Mutations in a minibinder against a Penicillium C2H2-type domain-containing protein

A tyrosine on one of the target's helices offers a binder both an aromatic face and a hydroxyl group for hydrogen bonding. The target is a C2H2-type domain-containing protein from Penicillium, possibly a single domain of it, and the binder is a helical miniprotein of 65 residues. All structures and effects on binding described here are inferred by computation, and none has been observed experimentally.

Target sequence: MATMVPGPMGNNPHLHNWKCWFCENCYLGFSGILEHWEEGRCVKYGRIKELVFETPEYAWCANKLIDQFPFFCYECRAHYQQISQVYYHVERSASCQHLLHEDHCLGALQKFILDYYHAYGMDSADLM

Starting binder sequence: MSEELRELLERIEEFAELGENNLRSVIDDPGSSEREVLWTVRAVEYYLEQIRELIAEVEEEVAQQ

A model of the two together, with the target as the first chain:
């Protein structure tokens, strides 16, 4: 963004554009690009949700409690249907935004997701 | 009180707490967007549906006692 315009959070460093590696469209915040990938029109989302549930460091909730809203913010405990919705919330919440720091769970998860899609892009390019 | 009844009541309390947590996340946060409010409303709607189903199970369990 050439000129910063105050949003709901003022000068929020988490609400800058992300360019998709696969379609080259731009999306607002990591939540925006993850939501784009979750839709499955550009790249298949299907294994990231499974890998998150299978990986203890990223497992969010048991299916026994809430099968439709399994993802949640560790700070406020609000529950969401998709991982991108958790990021959308924390990116815009002053009280929860610290969870995006690399020392916290959502920072680590963001890196894991980015690494996953980066590797997926390399494999898909080889198959093309 | 039977173990079955106690478990049903505990699940009702859990869904009520989930509703409170989602509501608090938007009520207490001035940065909440219309999308977050919509997600919260949908989540609370689901939790209330689950609570109503559990209440029906409680009524059935009480009737068997």
């Amino acid at each position: 963004m050439a000129t910063m315009v105050p949003g709901p959070m003022g000068n929020n460093p988490h609400l800058h554009n992300w360019k998709c590696w696969f379609c080259e469209n731009c999306y607002l915040g990591f939540s925006g690009i993850l939501e784009h990938w979750e839709e499955g029109r550009c790249v298949k989302y299907g294994r990231i949700k499974e890998l998150v549930f299978e990986t203890p460091e990223y497992a969010w909730c048991a299916n026994k409690l809430i099968d439709q809203f399994p993802f949640f913010c560790y700070e406020c405990r609000a529950h969401y249907q998709q991982i991108s919705q958790v990021y959308y919330h924390v990116e815009r919440s002053a009280s929860c935004q610290h969870l995006l720091h690399e020392d916290h769970c959502l920072g680590a998860l963001q890196k894991f997701i980015l690494d996953y899609y980066h590797a997926y892009g390399m494999d898909s390019a080889d198959l093309m | 009180m039977s173990e079955e009844l106690r478990e049903l009541l505990e699940r009702i309390e859990e869904f009520a707490e989930l509703g409170e947590n989602n509501l608090r996340s938007v009520i207490d946060d001035p940065g909440s967007s219309e999308r977050e409010v919509l997600w919260t409303v949908r989540a609370v709607e689901y939790y209330l549906e689950q609570i109503r189903e559990l209440i029906a199970e409680v009524e059935e369990e009480v009737a068997q006692q």

The tyrosine is target Y88, and the starting binder meets it with S33, in a loop, and R35, E36 and W39, in helix 2. Farther along that helix, binder A43 rests on target F69, and binder Y46 on target Q68 and F69. From helix 1, binder L18 reaches target I66 and H79, while binder N21 and N22 lie along the target strand spanning R77 to Y80. Binder D29, in the loop, hydrogen-bonds to target S93. Each round mutates the best binder so far, called the parent, and is compared with it.

Round 1 introduces R35→L, and the modelled interaction gets weaker. In the parent, this helix 2 arginine lies against target Y88 and forms a salt bridge with target E35. Leucine keeps the contact with the tyrosine but has no charge to offer the glutamate, so the lost ion pair is the likely cost. The parent is kept.

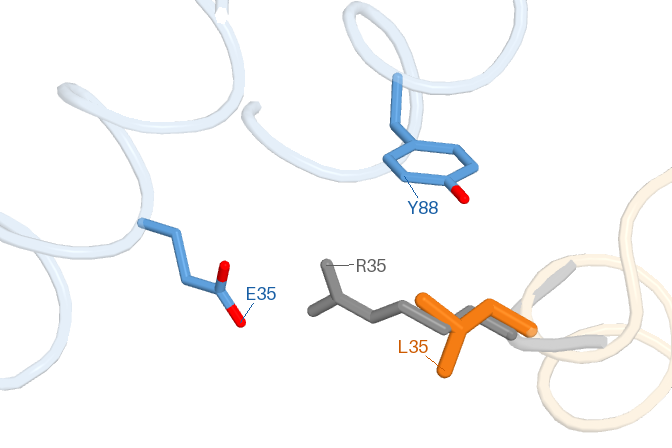
Binder R35→L beside target E35 and Y88, with the old side chain gray, the new one orange and target residues blue, as in all close-ups. Here and below, any dashes link polar atoms that lie close in one sampled model; some don't hold up in repeat predictions, and the text doesn't count them.

Round 2 combines E36→L and W39→S, and the modelled interaction gets much weaker. Binder E36 contacts target Y88 and H89 and hydrogen-bonds to the latter, while W39 spreads over target Y80, Q85 and Y88. Leucine cannot make that bond, and serine supplies little of the indole's surface. The variant has no reliable placement on the target, and the two effects cannot be separated. Both mutations are dropped.

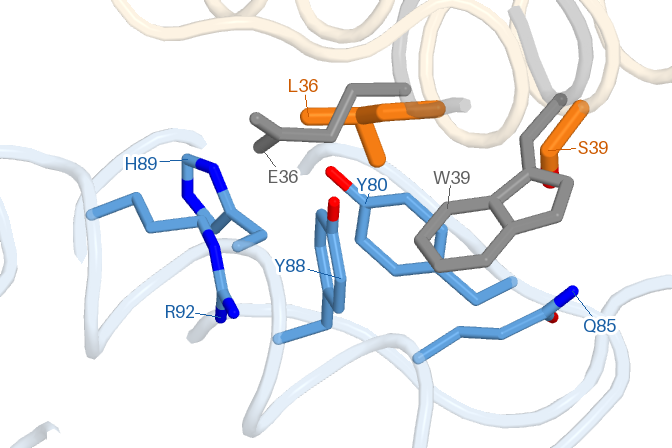
Binder E36→L and W39→S with target Y80, Q85, Y88, H89 and R92.

In round 3, N22→Y and R35→V together make the modelled interaction far weaker. Binder N22, in helix 1, sits against target A78 and hydrogen-bonds to the backbone of target H79. Tyrosine probably cannot reproduce that short-range geometry, and valine at 35 gives up the salt bridge. The predicted docking becomes uncertain, so these explanations rest on the parent's contacts. The pair is discarded.

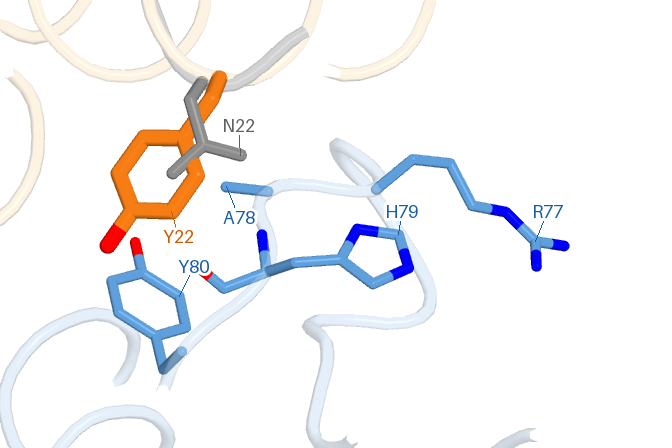
Binder N22→Y, with the variant superposed on the parent's pose, near target R77, A78, H79 and Y80.

Round 4 pairs N22→Y with R42→N, and again the modelled interaction weakens greatly. Binder R42, in helix 2, only grazes target F69, so the loss of asparagine's backbone hydrogen bond is the more natural suspect. However, no dependable bound structure emerges, and a contribution from position 42 cannot be excluded. The parent stands.

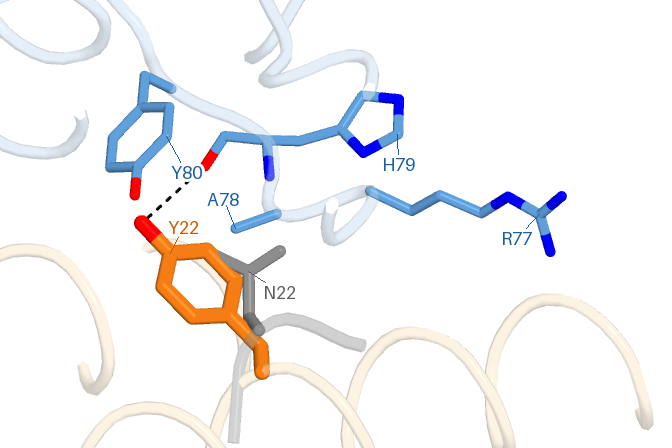
Binder N22→Y alongside target R77, A78, H79 and Y80.

With N22→L and W39→Q in round 5, the modelled interaction becomes much weaker. Leucine is close to asparagine in size, but its side chain cannot bond to the backbone of target H79. Glutamine replaces the broad ring lying over target Y80, Q85 and Y88 with a narrow, flexible, polar chain. Either change could explain why the binder no longer settles convincingly on the site, and neither is retained.

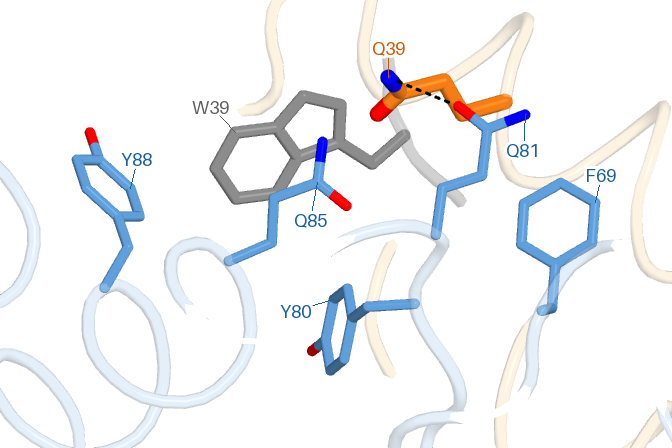
Binder W39→Q among target F69, Y80, Q81, Q85 and Y88.

Round 6 makes the loop mutation S33→T, and the modelled interaction gets stronger. Like serine, threonine touches target Y88 and hydrogen-bonds to it. Since the contacts are the same, they do not explain the gain, although the added methyl group may fill a little space or steady the loop. The T33 variant becomes the parent.

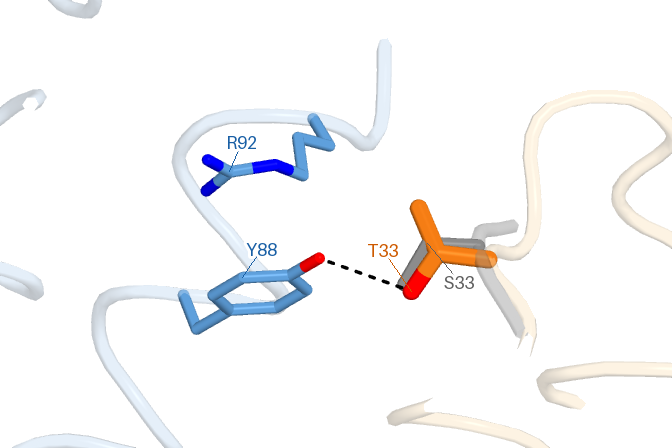
Binder S33→T next to target Y88 and R92.

Round 7 tests E36→F, which leaves the modelled interaction far weaker. The parent's glutamate leans on target Y88 and hydrogen-bonds to target H89. Phenylalanine removes both the charge and the bonding group, and puts a large, rigid ring in their place. Crowding is a plausible cause, though the variant's position is too uncertain to show it. Glutamate stays.

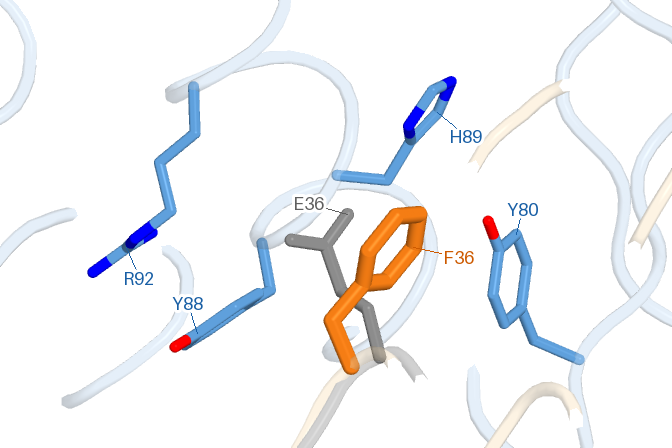
Binder E36→F with target Y80, Y88, H89 and R92.

Round 8 brings together R35→V and W39→F, and the modelled interaction weakens sharply. Valine cannot pair with target E35. Phenylalanine is still aromatic, but it offers target Y80, Q85 and Y88 less surface than tryptophan does. With no trustworthy bound arrangement and two changes at once, the round does not establish whether phenylalanine alone would be tolerated. Neither mutation is carried forward.

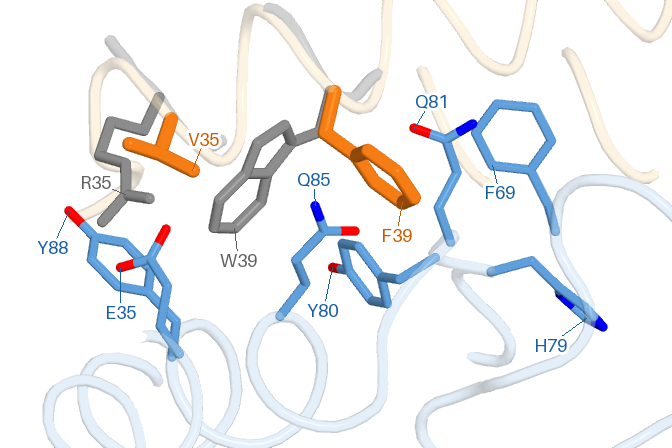
Binder W39→F and R35→V, superposed on the parent's pose, with target E35, F69, H79, Y80, Q81, Q85 and Y88.

In round 9, Y47→M makes the modelled interaction stronger. The helix 2 tyrosine only brushes target I66, F69 and H79, whereas methionine makes a firm contact with H79. A flexible, nonpolar side chain can probably adapt to this largely hydrophobic patch more easily than a rigid ring. The new parent carries T33 and M47.

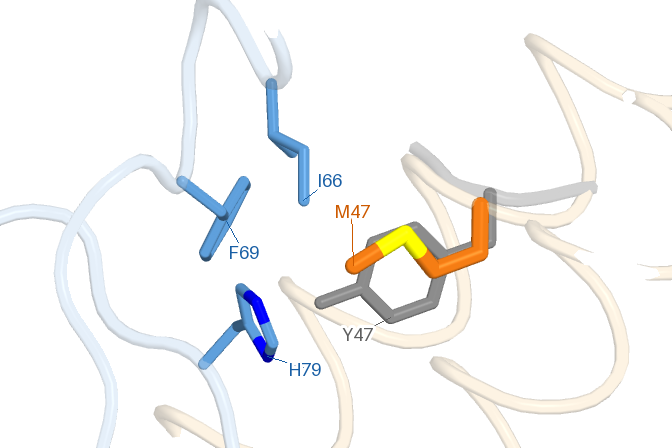
Binder Y47→M facing target I66, F69 and H79.

Round 10 applies L18→V and R42→E, and the modelled interaction strengthens. In the current parent, binder L18 contacts target I66, and valine reaches H79 as well. Position 42 remains peripheral, with arginine skimming target F69 and glutamate skimming F69 and Q81. Binder M47 also gains contacts with target I66 and F69, which suggests that the smaller residue at 18 lets the hydrophobic surfaces fit more closely. Neither mutation can be credited separately, and both join the parent.

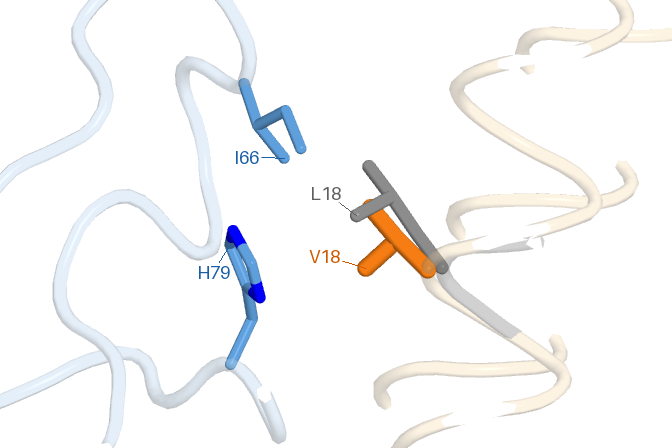
Binder L18→V beside target I66 and H79.

Round 11 introduces N22→I, and the modelled interaction gets much weaker. Isoleucine lies against target A78 and H79, and binder S25 picks up a contact with target C76, but the hydrogen bond to the H79 backbone is gone. The added packing evidently does not compensate, perhaps because a backbone polar group is left covered without a partner. This single mutation supports the view that losing asparagine also contributes in rounds 3 to 5. N22 is kept.

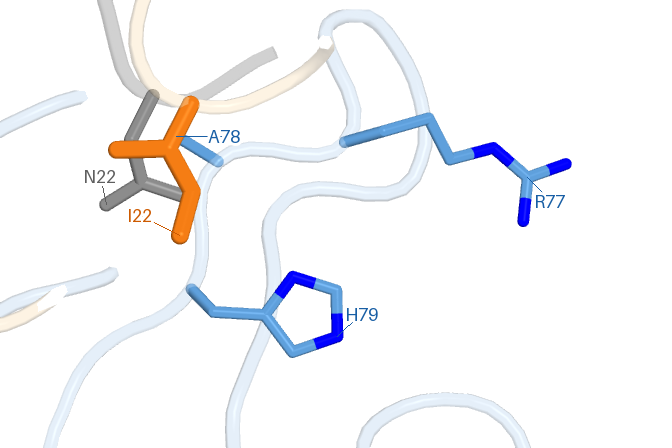
Binder N22→I against target R77, A78 and H79.

After T33→I and R35→V in round 12, the modelled interaction is far weaker. Isoleucine shares threonine's branched shape but lacks the hydroxyl that bonds to target Y88, and valine forfeits the salt bridge to target E35. Neighbouring polar anchors thus disappear together, and the binder cannot be placed with confidence. The share of each is unknown, and both are dropped.

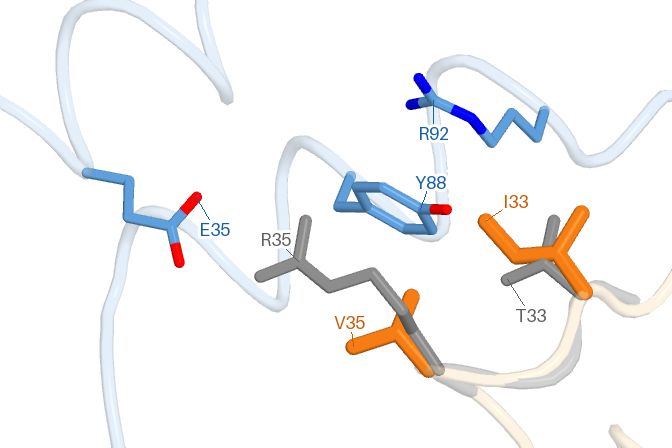
Binder R35→V and T33→I, superposed on the parent's pose, with target E35, Y88 and R92.

Round 13 makes F15→H, and the modelled interaction stays about the same. Both rings rest on target I66 from helix 1, and in the variant binder E14 also meets I66. A smaller, more polar ring seems able to serve here, possibly helped by that neighbouring contact. The parent keeps F15.

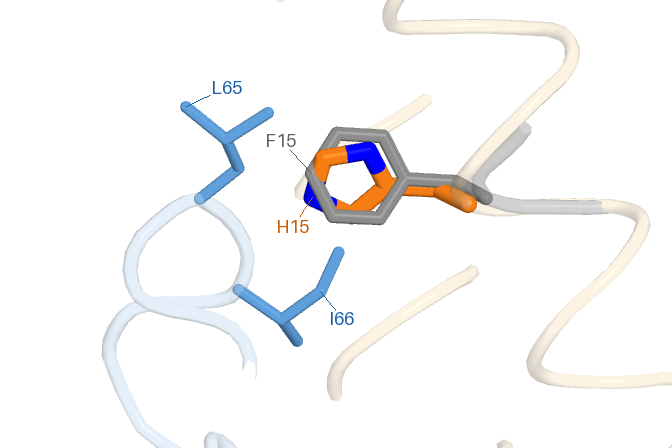
Binder F15→H near target L65 and I66.

In round 14, E14→L leaves the modelled interaction essentially unchanged. The helix 1 glutamate makes only glancing contact with target N63 and L65, while leucine settles against L65 and I66. Although the new pairing is chemically suitable, it brings no clear gain, perhaps because it lies at the rim of the interface. It is not adopted.

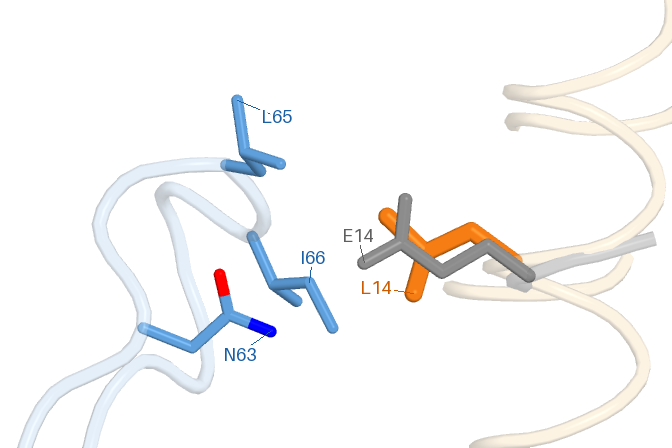
Binder E14→L with target N63, L65 and I66.

Round 15 reverses a charge with E49→R, and the modelled interaction holds roughly level. Neither side chain at this helix 2 position has a persistent contact with the target, which probably explains the indifference to charge. The parent is unchanged.

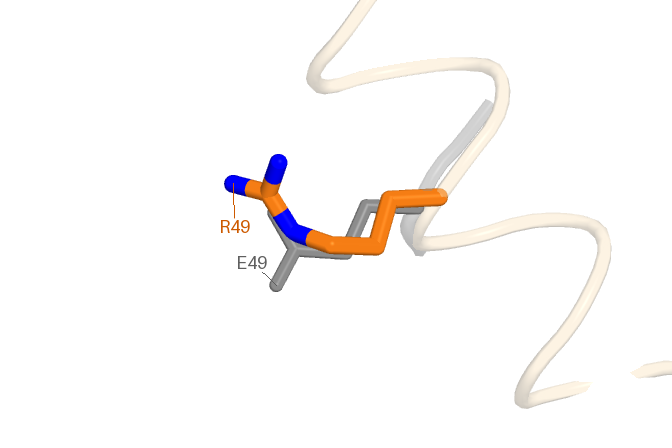
Binder E49→R, with no target residue close enough to be drawn.

Round 16 tests D28→E, with no appreciable change in the modelled interaction. The mutation keeps the negative charge and lengthens this helix 1 side chain by one methylene group, but neither version engages the target consistently. D28 remains.

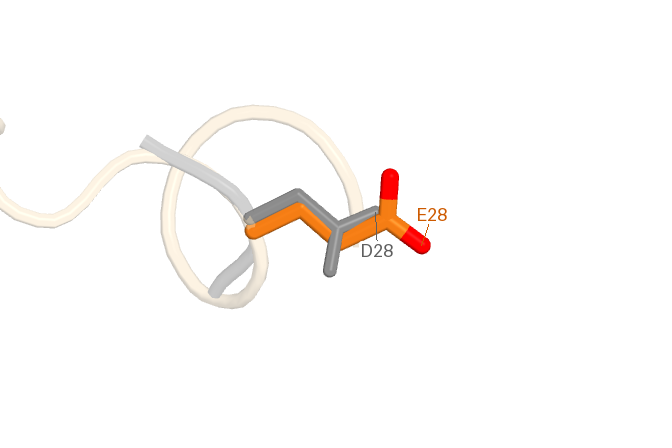
Binder D28→E, with no target residue near enough to appear.

With E14→G in round 17, the modelled interaction is about as strong as before. Removing the side chain ends its faint contacts with target N63 and L65. Since glutamate, leucine and glycine all fare alike, position 14 appears to contribute little. Glycine, which generally destabilizes helices, is not carried forward.

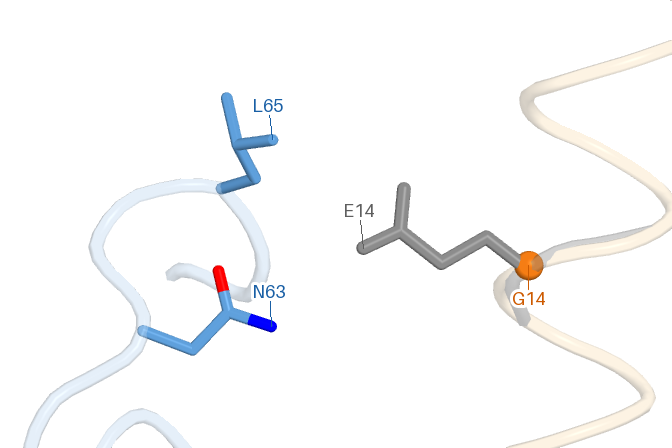
Binder E14→G beside target N63 and L65.

Round 18 introduces E36→T, and the modelled interaction remains much the same. Threonine loses the hydrogen bond to target H89 and only brushes target Y88, while binder E42 comes to rest on target F69. The bond to H89 therefore looks dispensable, or is offset by the new contact. This suggests that phenylalanine's penalty in round 7 owes more to its bulk or hydrophobicity than to the missing bond. The parent keeps E36.

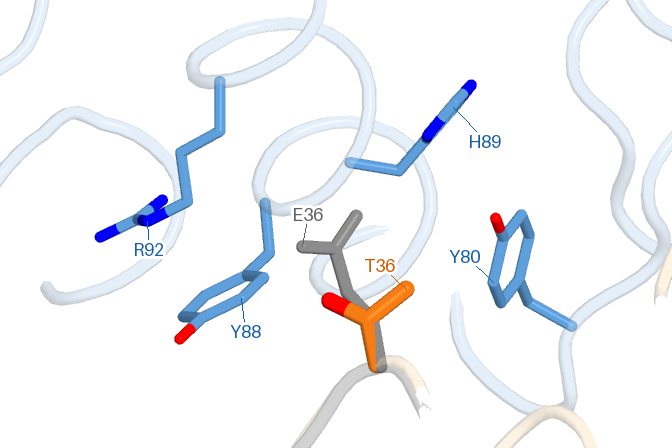
Binder E36→T with target Y80, Y88, H89 and R92.

The best design overall is the parent established in round 10, carrying L18→V, S33→T, R42→E and Y47→M. Its modelled interaction is far stronger than that of the starting binder, and its interface is predicted with confidence.

Final binder sequence: MSEELRELLERIEEFAEVGENNLRSVIDDPGSTEREVLWTVEAVEYMLEQIRELIAEVEEEVAQQ

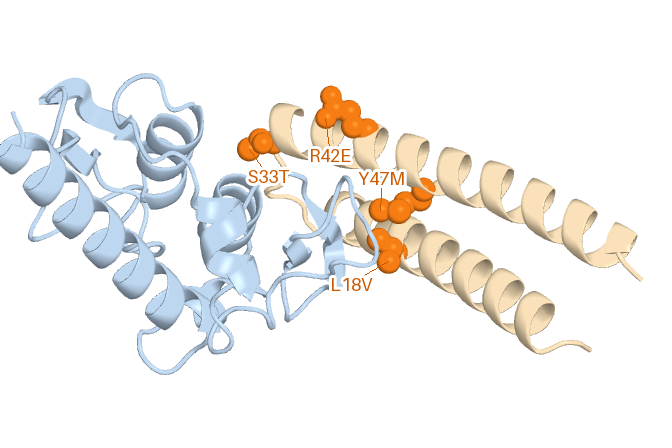
The whole final complex, with the target pale blue, the binder pale orange and the side chains that differ from the start shown as orange spheres.

Against this target, the predictions favor precisely placed polar groups alongside well-fitted hydrophobic packing. Binder position 22 calls for asparagine, bonded to the backbone of target H79, and position 35 for arginine, paired with target E35. Around target Y88, they favor a small hydroxyl-bearing residue at binder position 33, threonine over serine, and a polar residue such as glutamate or threonine at 36. Tryptophan at 39, covering target Y80, Q85 and Y88, is best retained, since every variant lacking it has a much weaker modelled interaction, although it is never changed alone.

At the patch formed by target I66, F69 and H79, the predictions favor flexible methionine at binder position 47 and compact valine at 18, the latter tested only together with glutamate at 42. Binder N21, D29, A43 and Y46 keep their contacts but are untested, while positions 14, 15, 28 and 49 tolerate the substitutions tried. The changes to avoid are a bulky aromatic ring at 36 and hydrophobic replacements at 22 or 35, which give up a hydrogen bond or salt bridge that packing is not predicted to make good.